# Reading a nanobody interface, mutation by mutation

The target was a cyclophilin-like domain-containing protein from Alteromonadales.

Target sequence: MLVIQVGEHTLTADFADNSSAAALQQKLQQGPVTIDMRDYGGMEKVGDLGFTLPRNDEQMDTEAGDIILYLGKAFVIYYDHNSWSLTRLARVNNVSAAEMKRILTGQQLSVTLSLAE

Starting nanobody: QVQLVESGGGSVQAGGSLRLSCAASGSTISDYAMAWFRQAPGKGREGVAVIGSNTLYGDAVKGRFTISQDNAKNTLYLQMNSLKPEDTAMYYCAAALYILSKSHFYNPAFWDYWGQGTQVTVSS

Here is the predicted structure of the unmutated complex.
């Protein structure tokens, strides 16, 4: 299970069943990863992952809680709806869409990725 | 920083074809979403085509223009077929790290790097 620490908030997410998510899980077995993220288009937070993962781009409709890889290098957390060709990494399972939007809207954040114990 | 230089513009009669090139240096274009924009006299910049996680065309050029890239040559292309006088514009190459939606594509403010442009003129 993916753990995403956002300030005082802890998000948990189920990994997607694809090679991109598997590669992220492998990286996180080596230790936590911290990403500086910013609000980009009013629907998502985005930041540089710091390494390249395999791409599995598919046309999809996102919703709050979708965890996305963009161009193999960018880590994206959606807190609203979008329609684009993207790679799914995980799905947040412990917060509502309204809480996701409140937690993620309007500020730059340091986000820490890790694996659940 | 990435530098972008367009070429291949010129004058052509309606129904003709042109291929635009955008040579990139300073960074690898596969790390970016890449696009062509155009600006006709007295108008704002208009998104023509984007290539990245998705490939998308503006409605006015769909079916006539094809965007492509050659990563080995670090070059973006726009093949323009069945040209019309309304295609007359300055054409710009653009690059951005994050184009995460259709609305980002159409908004020039989301594009970080721009070429100087190449003129395309289509006569009757």
């Amino acid at each position: 299970m993916l753990v995403i620490q956002v300030g005082e908030h802890t998000l948990t997410a189920d990994f997607a069943d694809n090679s991109s998510a598997a590669a992220l899980q492998q990286k996180l077995q080596q230790g936590p990863v911290t990403i500086d993220m910013r609000d980009y288009g009013g629907m998502e937070k985005v930041g540089d992952l710091g390494f390249t993962l395999p791409r599995n781009d598919e046309q999809m409709d996102t919703e709050a809680g979708d965890i996305i890889l963009y161009l193999g290098k960018a880590f994206v957390i959606y807190y609203d709806h979008n329609s684009w060709s993207l790679t799914r990494l995980a799905r947040v399972n412990n917060v509502s869409a309204a809480e996701m939007k409140r937690i993620l809207t309007g500020q730059q954040l340091s986000v820490t990725l890790s694996l659940a114990e | 920083q990435v530098q972008l230089v367009e070429s291949g513009g010129g004058s052509v009669q309606a129904g003709g074809s042109l291929r635009l090139s955008c040579a990139a240096s300073g960074s690898t274009i596969s790390d970016y979403a890449m696009a062509w924009f155009r600006q006709a006299p007295g108008k704002g910049r208009e998104g023509v085509a984007v290539i990245g996680s998705n490939t998308l065309y503006g409605d006015a050029v769909k079916g006539r223009f094809t965007i492509s890239q050659d990563n080995a040559k670090n070059t973006l292309y726009l093949q323009m077929n069945s040209l019309k006088p309304e295609d007359t514009a300055m054409y710009y190459c653009a690059a951005a790290l994050y184009i995460l939606s259709k609305s980002h594509f159409y908004n020039p403010a989301f594009w970080d790097y721009w070429g100087q442009g190449t003129q395309v003129t289509v006569s009757s």

All structures and binding changes here were predicted by a computer model, not measured.

## CDR2 and the start of CDR3

The mutations N54A and L97K (numbered sequentially along the chain) together strengthened predicted binding. In the binder's CDR2 loop, Asn54 had rested against the target's Trp84 and Ser85, and alanine kept only the tryptophan contact. In CDR3, Leu97 had merely grazed the target's Tyr70 and Leu71, whereas lysine formed a salt bridge with its Asp48. The binder's Tyr98 also gained a hydrogen bond to that aspartate, and its Leu100 met the target's Tyr40.

Trading a little-used hydrophobic side chain for a charge pair is a plausible explanation, though the mutations were not tested separately. Both were carried forward.

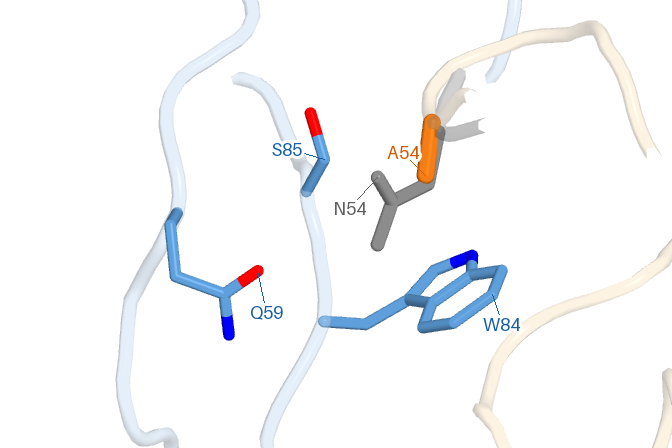
N54A beside the target's Gln59, Trp84 and Ser85, with the old side chain in gray, the new one in orange and target residues in blue. Only one of the repeated predictions is pictured each time, with dashes for its possible hydrogen bonds; only those that persist from model to model count as bonds in the text.

## CDR3 and the target's aromatic residues

Against the best design so far, the K102A variant roughly tied on predicted affinity. The binder's Lys102 had leaned on the target's Trp84, and alanine did too, suggesting that this contact needed neither a long side chain nor a positive charge. The mutation was not kept.

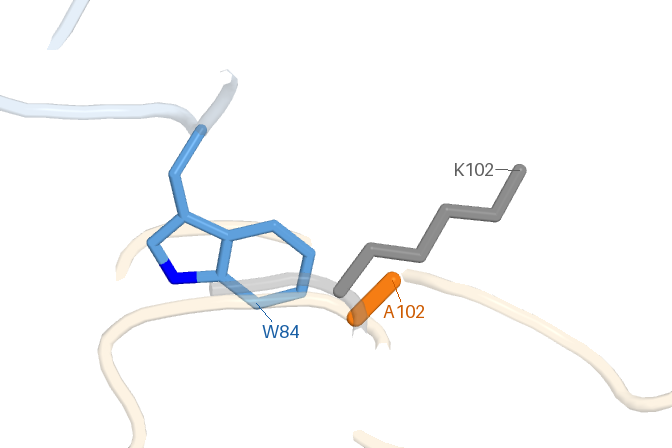
K102A next to the target's Trp84.

My read on A33Y with I99M: probably a large loss in affinity, going by the prediction. Ala33 in CDR1 had been in faint contact with the target's Tyr70 and Leu71, while Ile99 in CDR3 had made backbone hydrogen bonds to the target's Tyr70 and Trp84. The variant could not be placed reliably on the target, so there were no new contacts to explain the loss. Both mutations were dropped.

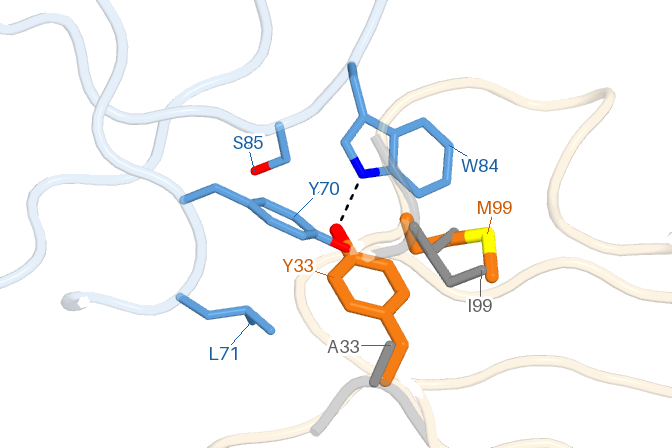
I99M and A33Y with the target's Tyr70, Leu71, Trp84 and Ser85.

On its own, I99E greatly weakened modelled binding. The binder's Glu99 retained the backbone hydrogen bonds to the target's Tyr70 and Trp84, and even added hydrogen bonds and packing with both. Those contacts do not account for the loss. One possibility is that this aromatic setting suits isoleucine's particular branched, nonpolar shape, while a carboxylate pays heavily for leaving water. Ile99 stayed.

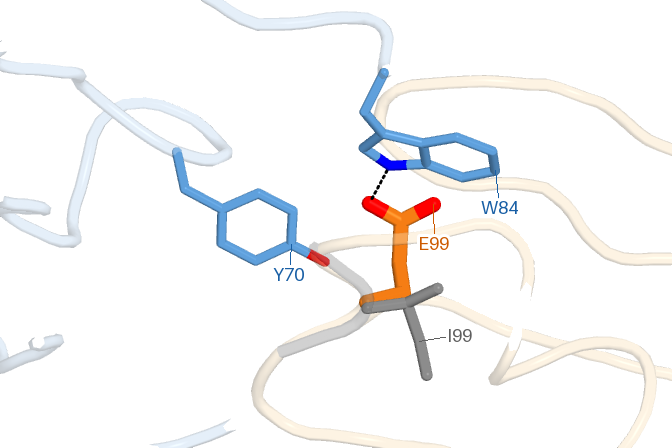
I99E with the target's Tyr70 and Trp84.

The variant combining L100F and H104E beat the best design so far on predicted affinity. Like the leucine before it, the binder's Phe100 lay against the target's Tyr40, Glu44 and Tyr70 and made a backbone hydrogen bond to Asn82. It gave up the target's Val46 and reached Val76 and Leu86.

Further along CDR3, His104 had rested on the target's Tyr40, and glutamate added a hydrogen bond to that contact. Carboxylates are good partners for a tyrosine hydroxyl, but this comparison alone could not assign the credit. Nearby, the binder's Tyr98 traded the target's Ala74 for Arg38, and the binder's Lys102 and Phe110 eased away from the target's Trp84 and Tyr40, respectively. Both mutations were carried forward.

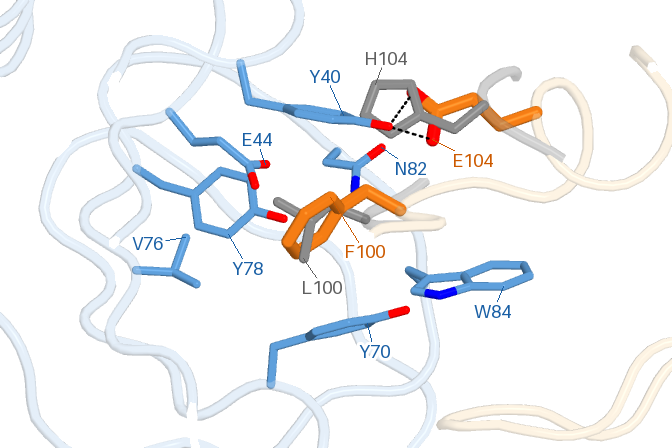
L100F and H104E among the target's Tyr40, Glu44, Tyr70, Val76, Tyr78, Asn82 and Trp84.

For I99W with F110L, the prediction pointed to a large loss in affinity. The binder's Ile99 had held its backbone bonds to the target's Tyr70 and Trp84, while Phe110, late in CDR3, only brushed the target's Tyr40. No dependable bound arrangement emerged for the variant. Tryptophan may have fitted poorly where isoleucine sat, but its effect could not be separated from that of F110L. Neither was kept.

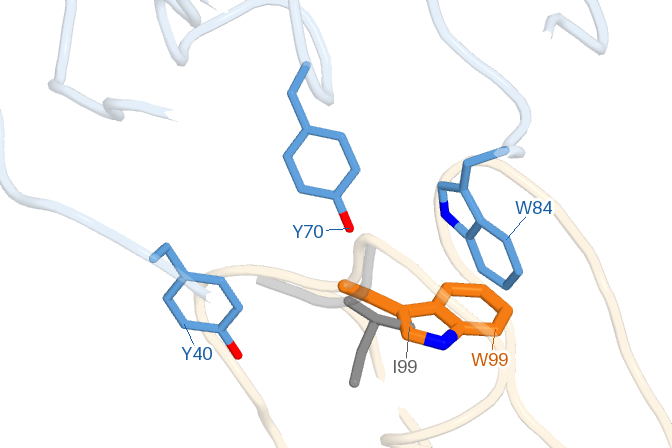
I99W near the target's Tyr40, Tyr70 and Trp84.

The consequence of K102Y was weaker predicted binding. The binder's Lys102 now only skimmed the target's Trp84, and tyrosine did no more, so the added ring brought no real aromatic packing. The contacts left the loss unexplained, and lysine remained.

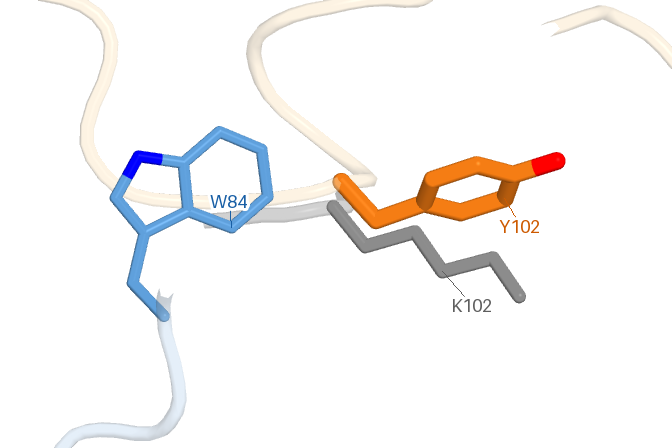
K102Y alongside the target's Trp84.

Against the best design so far, the F100L variant won on computed affinity. Restoring the binder's leucine gave up the target's Tyr40 and Leu86, recovered Val46, and maintained contact with Glu44, Tyr70 and Val76. Its backbone now bonded to the target's Tyr78 as well as Asn82, so the smaller side chain may have let the loop settle more snugly. The binder's Tyr98, Ser101 and Lys102 picked up the target's Ala74, Met43 and Trp84, respectively, although some contacts disappeared, including a hydrogen bond from the binder's Ser53 to that tryptophan.

This reversal was kept. The resulting design differed from the N54A and L97K variant only by H104E, which pointed to that mutation as the source of the gain when it was paired with L100F.

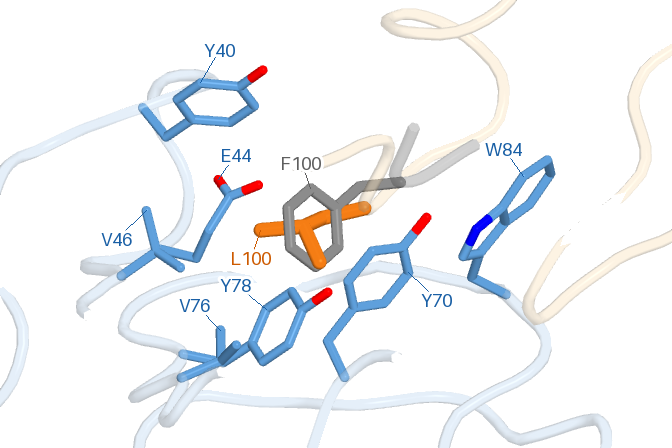
F100L among the target's Tyr40, Glu44, Val46, Tyr70, Val76, Tyr78 and Trp84.

## CDR3 positions 98 to 101

My read on Y98W with I99A: probably much lower affinity, as modelled. The binder's Tyr98 had nestled against the target's Tyr40, Val46 and Ala74, with a backbone hydrogen bond to Tyr40 and a side-chain one to Asp48. Tryptophan is bulkier and lacks that hydroxyl, while alanine removes most of the binder's Ile99 side chain near the target's Tyr70 and Trp84. Either could have hurt, but the predicted complex was too uncertain to show how. Both were discarded.

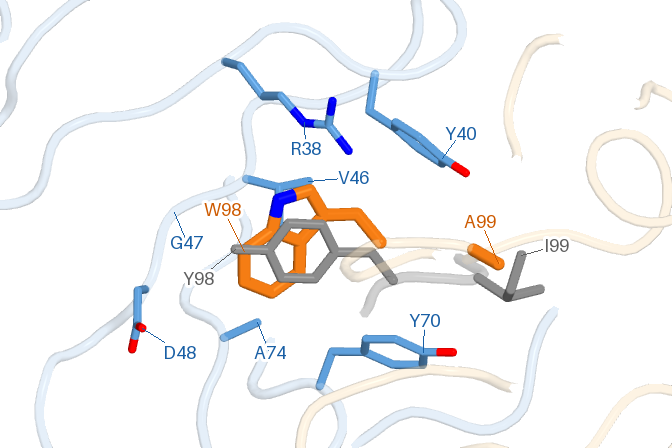
Y98W and I99A with the target's Arg38, Tyr40, Val46, Gly47, Asp48, Tyr70 and Ala74.

Together, S30T and Y98D sharply weakened predicted binding. The nanobody sat differently on the target. Ser30 in CDR1 had lightly touched the target's Arg55, whereas threonine lay against its Trp84 and Ser85. The binder's Asp98 formed a salt bridge with the target's Lys73 in place of all the tyrosine's contacts. A short, acidic side chain is plausibly a poor match for a nonpolar patch beside the target's Asp48, although S30T may have contributed. Neither mutation was retained.

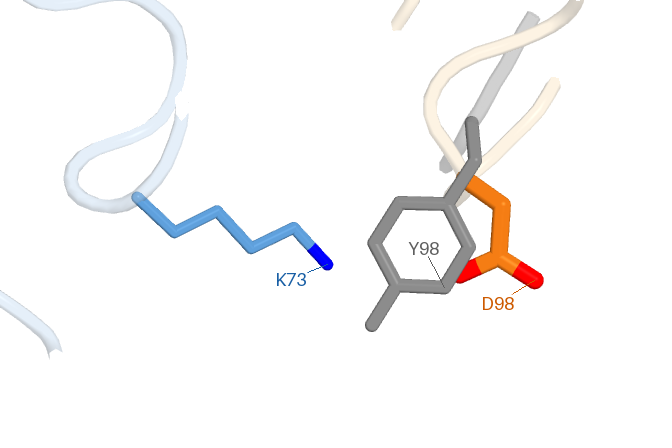
Y98D and the target's Lys73, with the old binder overlaid on the new binding position.

The variant carrying L100E and S101G lost heavily to the best design so far on predicted affinity. The binder's Leu100 had sat among the target's Glu44, Val46, Tyr70 and Val76, with neighbouring Ser101 against the target's Met43. The variant yielded no trustworthy complex, so any reason is inference: glutamate would bring a negative charge to a largely nonpolar site beside another acid, and glycine could loosen the loop. The pair was dropped.

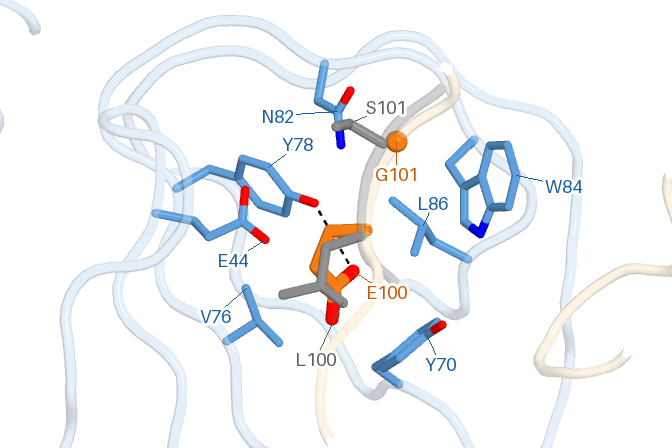
L100E and S101G with the target's Glu44, Tyr70, Val76, Tyr78, Asn82, Trp84 and Leu86.

## Around the target's Trp84 and Tyr40

For A54G with F110A, the modelled verdict was a large drop in affinity. The binder's Ala54 had rested on the target's Trp84, but glycine only grazed Ser85 beside it. The binder's Phe110 had covered the target's Tyr40 and Gly41, and alanine found no lasting partner. The target's Tyr40 also lost its backbone bond from the binder's Tyr98 and its packing with the binder's Glu104, which bonded to the target's Gly41 backbone instead. Both mutations removed nonpolar surface, a likely cost, and neither was kept.

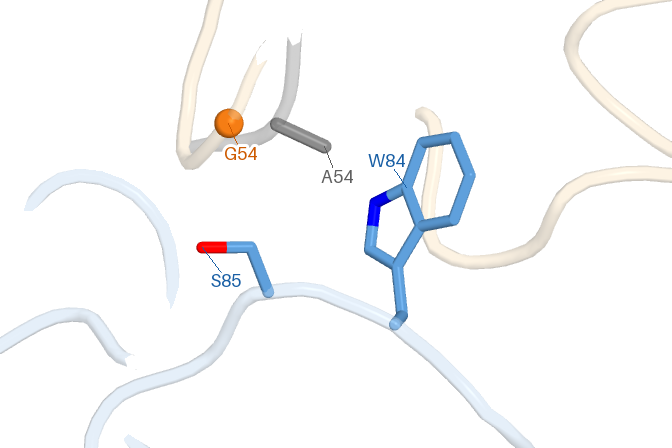
A54G beside the target's Trp84 and Ser85.

E104Q left predicted binding about the same. The binder's Glu104 had lain against the target's Tyr40, close to the like charge of its Glu44. Glutamine preserved the packing and replaced that repulsion with a hydrogen bond, while the binder's Leu100 gained contact with the same tyrosine. The tidier chemistry brought no clear benefit, though the tie suggested that a negative charge was not essential here. Glu104 stayed.

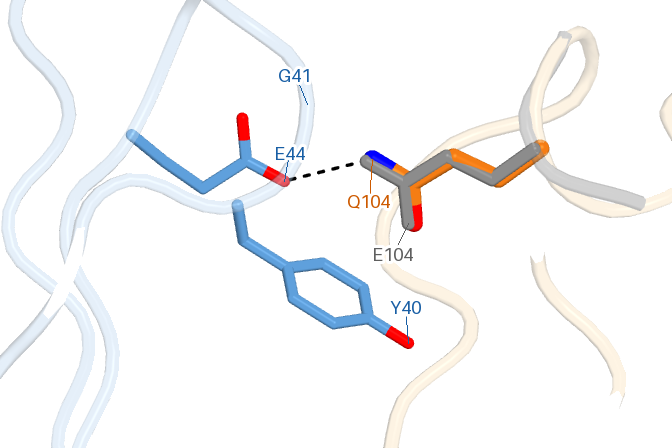
E104Q with the target's Tyr40, Gly41 and Glu44.

Against the best design so far, the S103Y and F105I variant fell far behind on computed affinity. In CDR3, Ser103 and Phe105 had only glancing contacts with the target's Met43 and Trp84, respectively. Tyrosine found no stable contact, while isoleucine settled against that tryptophan. Despite some gains elsewhere, the binder's Leu100, Ser101 and Phe110 lost their respective contacts with the target's Val76, Met43 and Gly41. The original residues may therefore have helped shape the loop, and both remained.

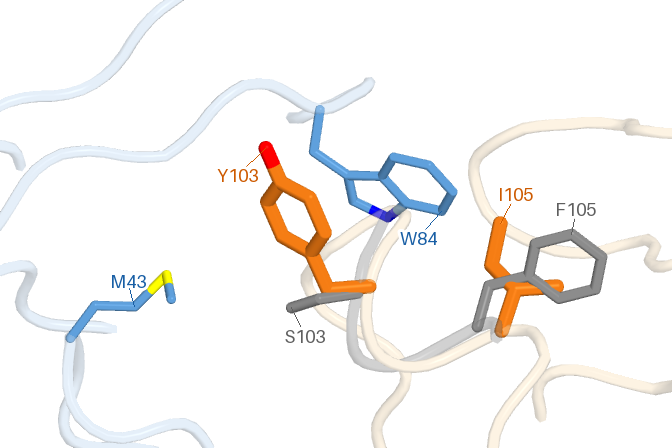
F105I and S103Y near the target's Met43 and Trp84.

## The two ends of CDR3

My read on K97M with F110Y: probably a loss in affinity, according to the model. Methionine gave up the salt bridge between the binder's Lys97 and the target's Asp48, making only faint contact with the target's Tyr70, Leu71 and Lys73. At binder position 110, tyrosine held on to the target's Tyr40 but lost Gly41. The missing charge pair is an attractive explanation, consistent with the gain when L97K arrived, but position 97 was never changed alone. Neither mutation was kept.

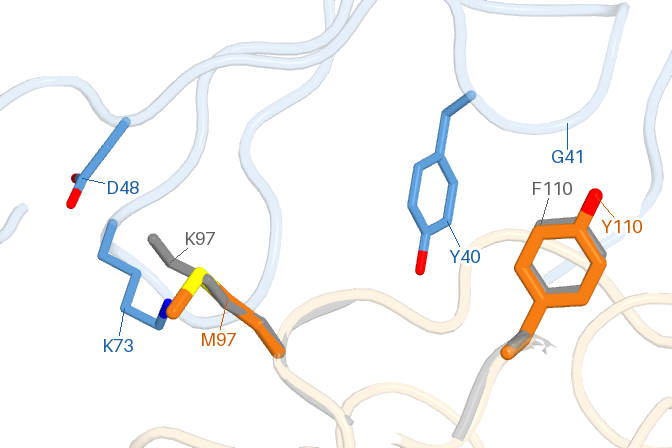
K97M and F110Y with the target's Tyr40, Gly41, Asp48 and Lys73.

## The whole interface

The best design overall carried N54A, L97K and H104E. It was predicted to bind far better than the starting nanobody, with a confidently modelled interface.

Final sequence: QVQLVESGGGSVQAGGSLRLSCAASGSTISDYAMAWFRQAPGKGREGVAVIGSATLYGDAVKGRFTISQDNAKNTLYLQMNSLKPEDTAMYYCAAAKYILSKSEFYNPAFWDYWGQGTQVTVSS

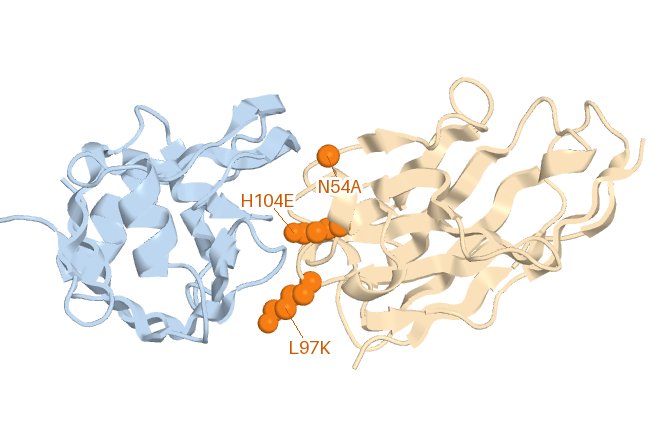
The final complex, with the target in pale blue, the binder in pale orange and side chains that differ from the start as orange spheres.

The predictions favor a binder built around CDR3 positions 97 to 100. That means lysine at 97 to pair with the target's Asp48, and tyrosine at 98 to bond to the same aspartate while covering the target's Tyr40, Val46 and Ala74. It also means isoleucine at 99 beside the target's Tyr70 and Trp84, and leucine in preference to phenylalanine at 100, with both residues making backbone hydrogen bonds.

Around that core, the favored design sets Ala54 and Leu56 of CDR2 against the target's Trp84, and Ser53 of the same loop against the target's Tyr70 and Ser85. It meets the target's Tyr40 with glutamate or glutamine at binder position 104 and phenylalanine at 110. Binder position 102 accepts lysine or alanine, but fares worse with tyrosine.

The predictions argue directly against glutamate at binder position 99. Less directly, through paired mutations, they discourage acids at 98 and 100, other replacements for Ile99, trimming 54 and 110 to glycine and alanine, and disturbing Ser103 and Phe105 simply because they make so little contact with the target.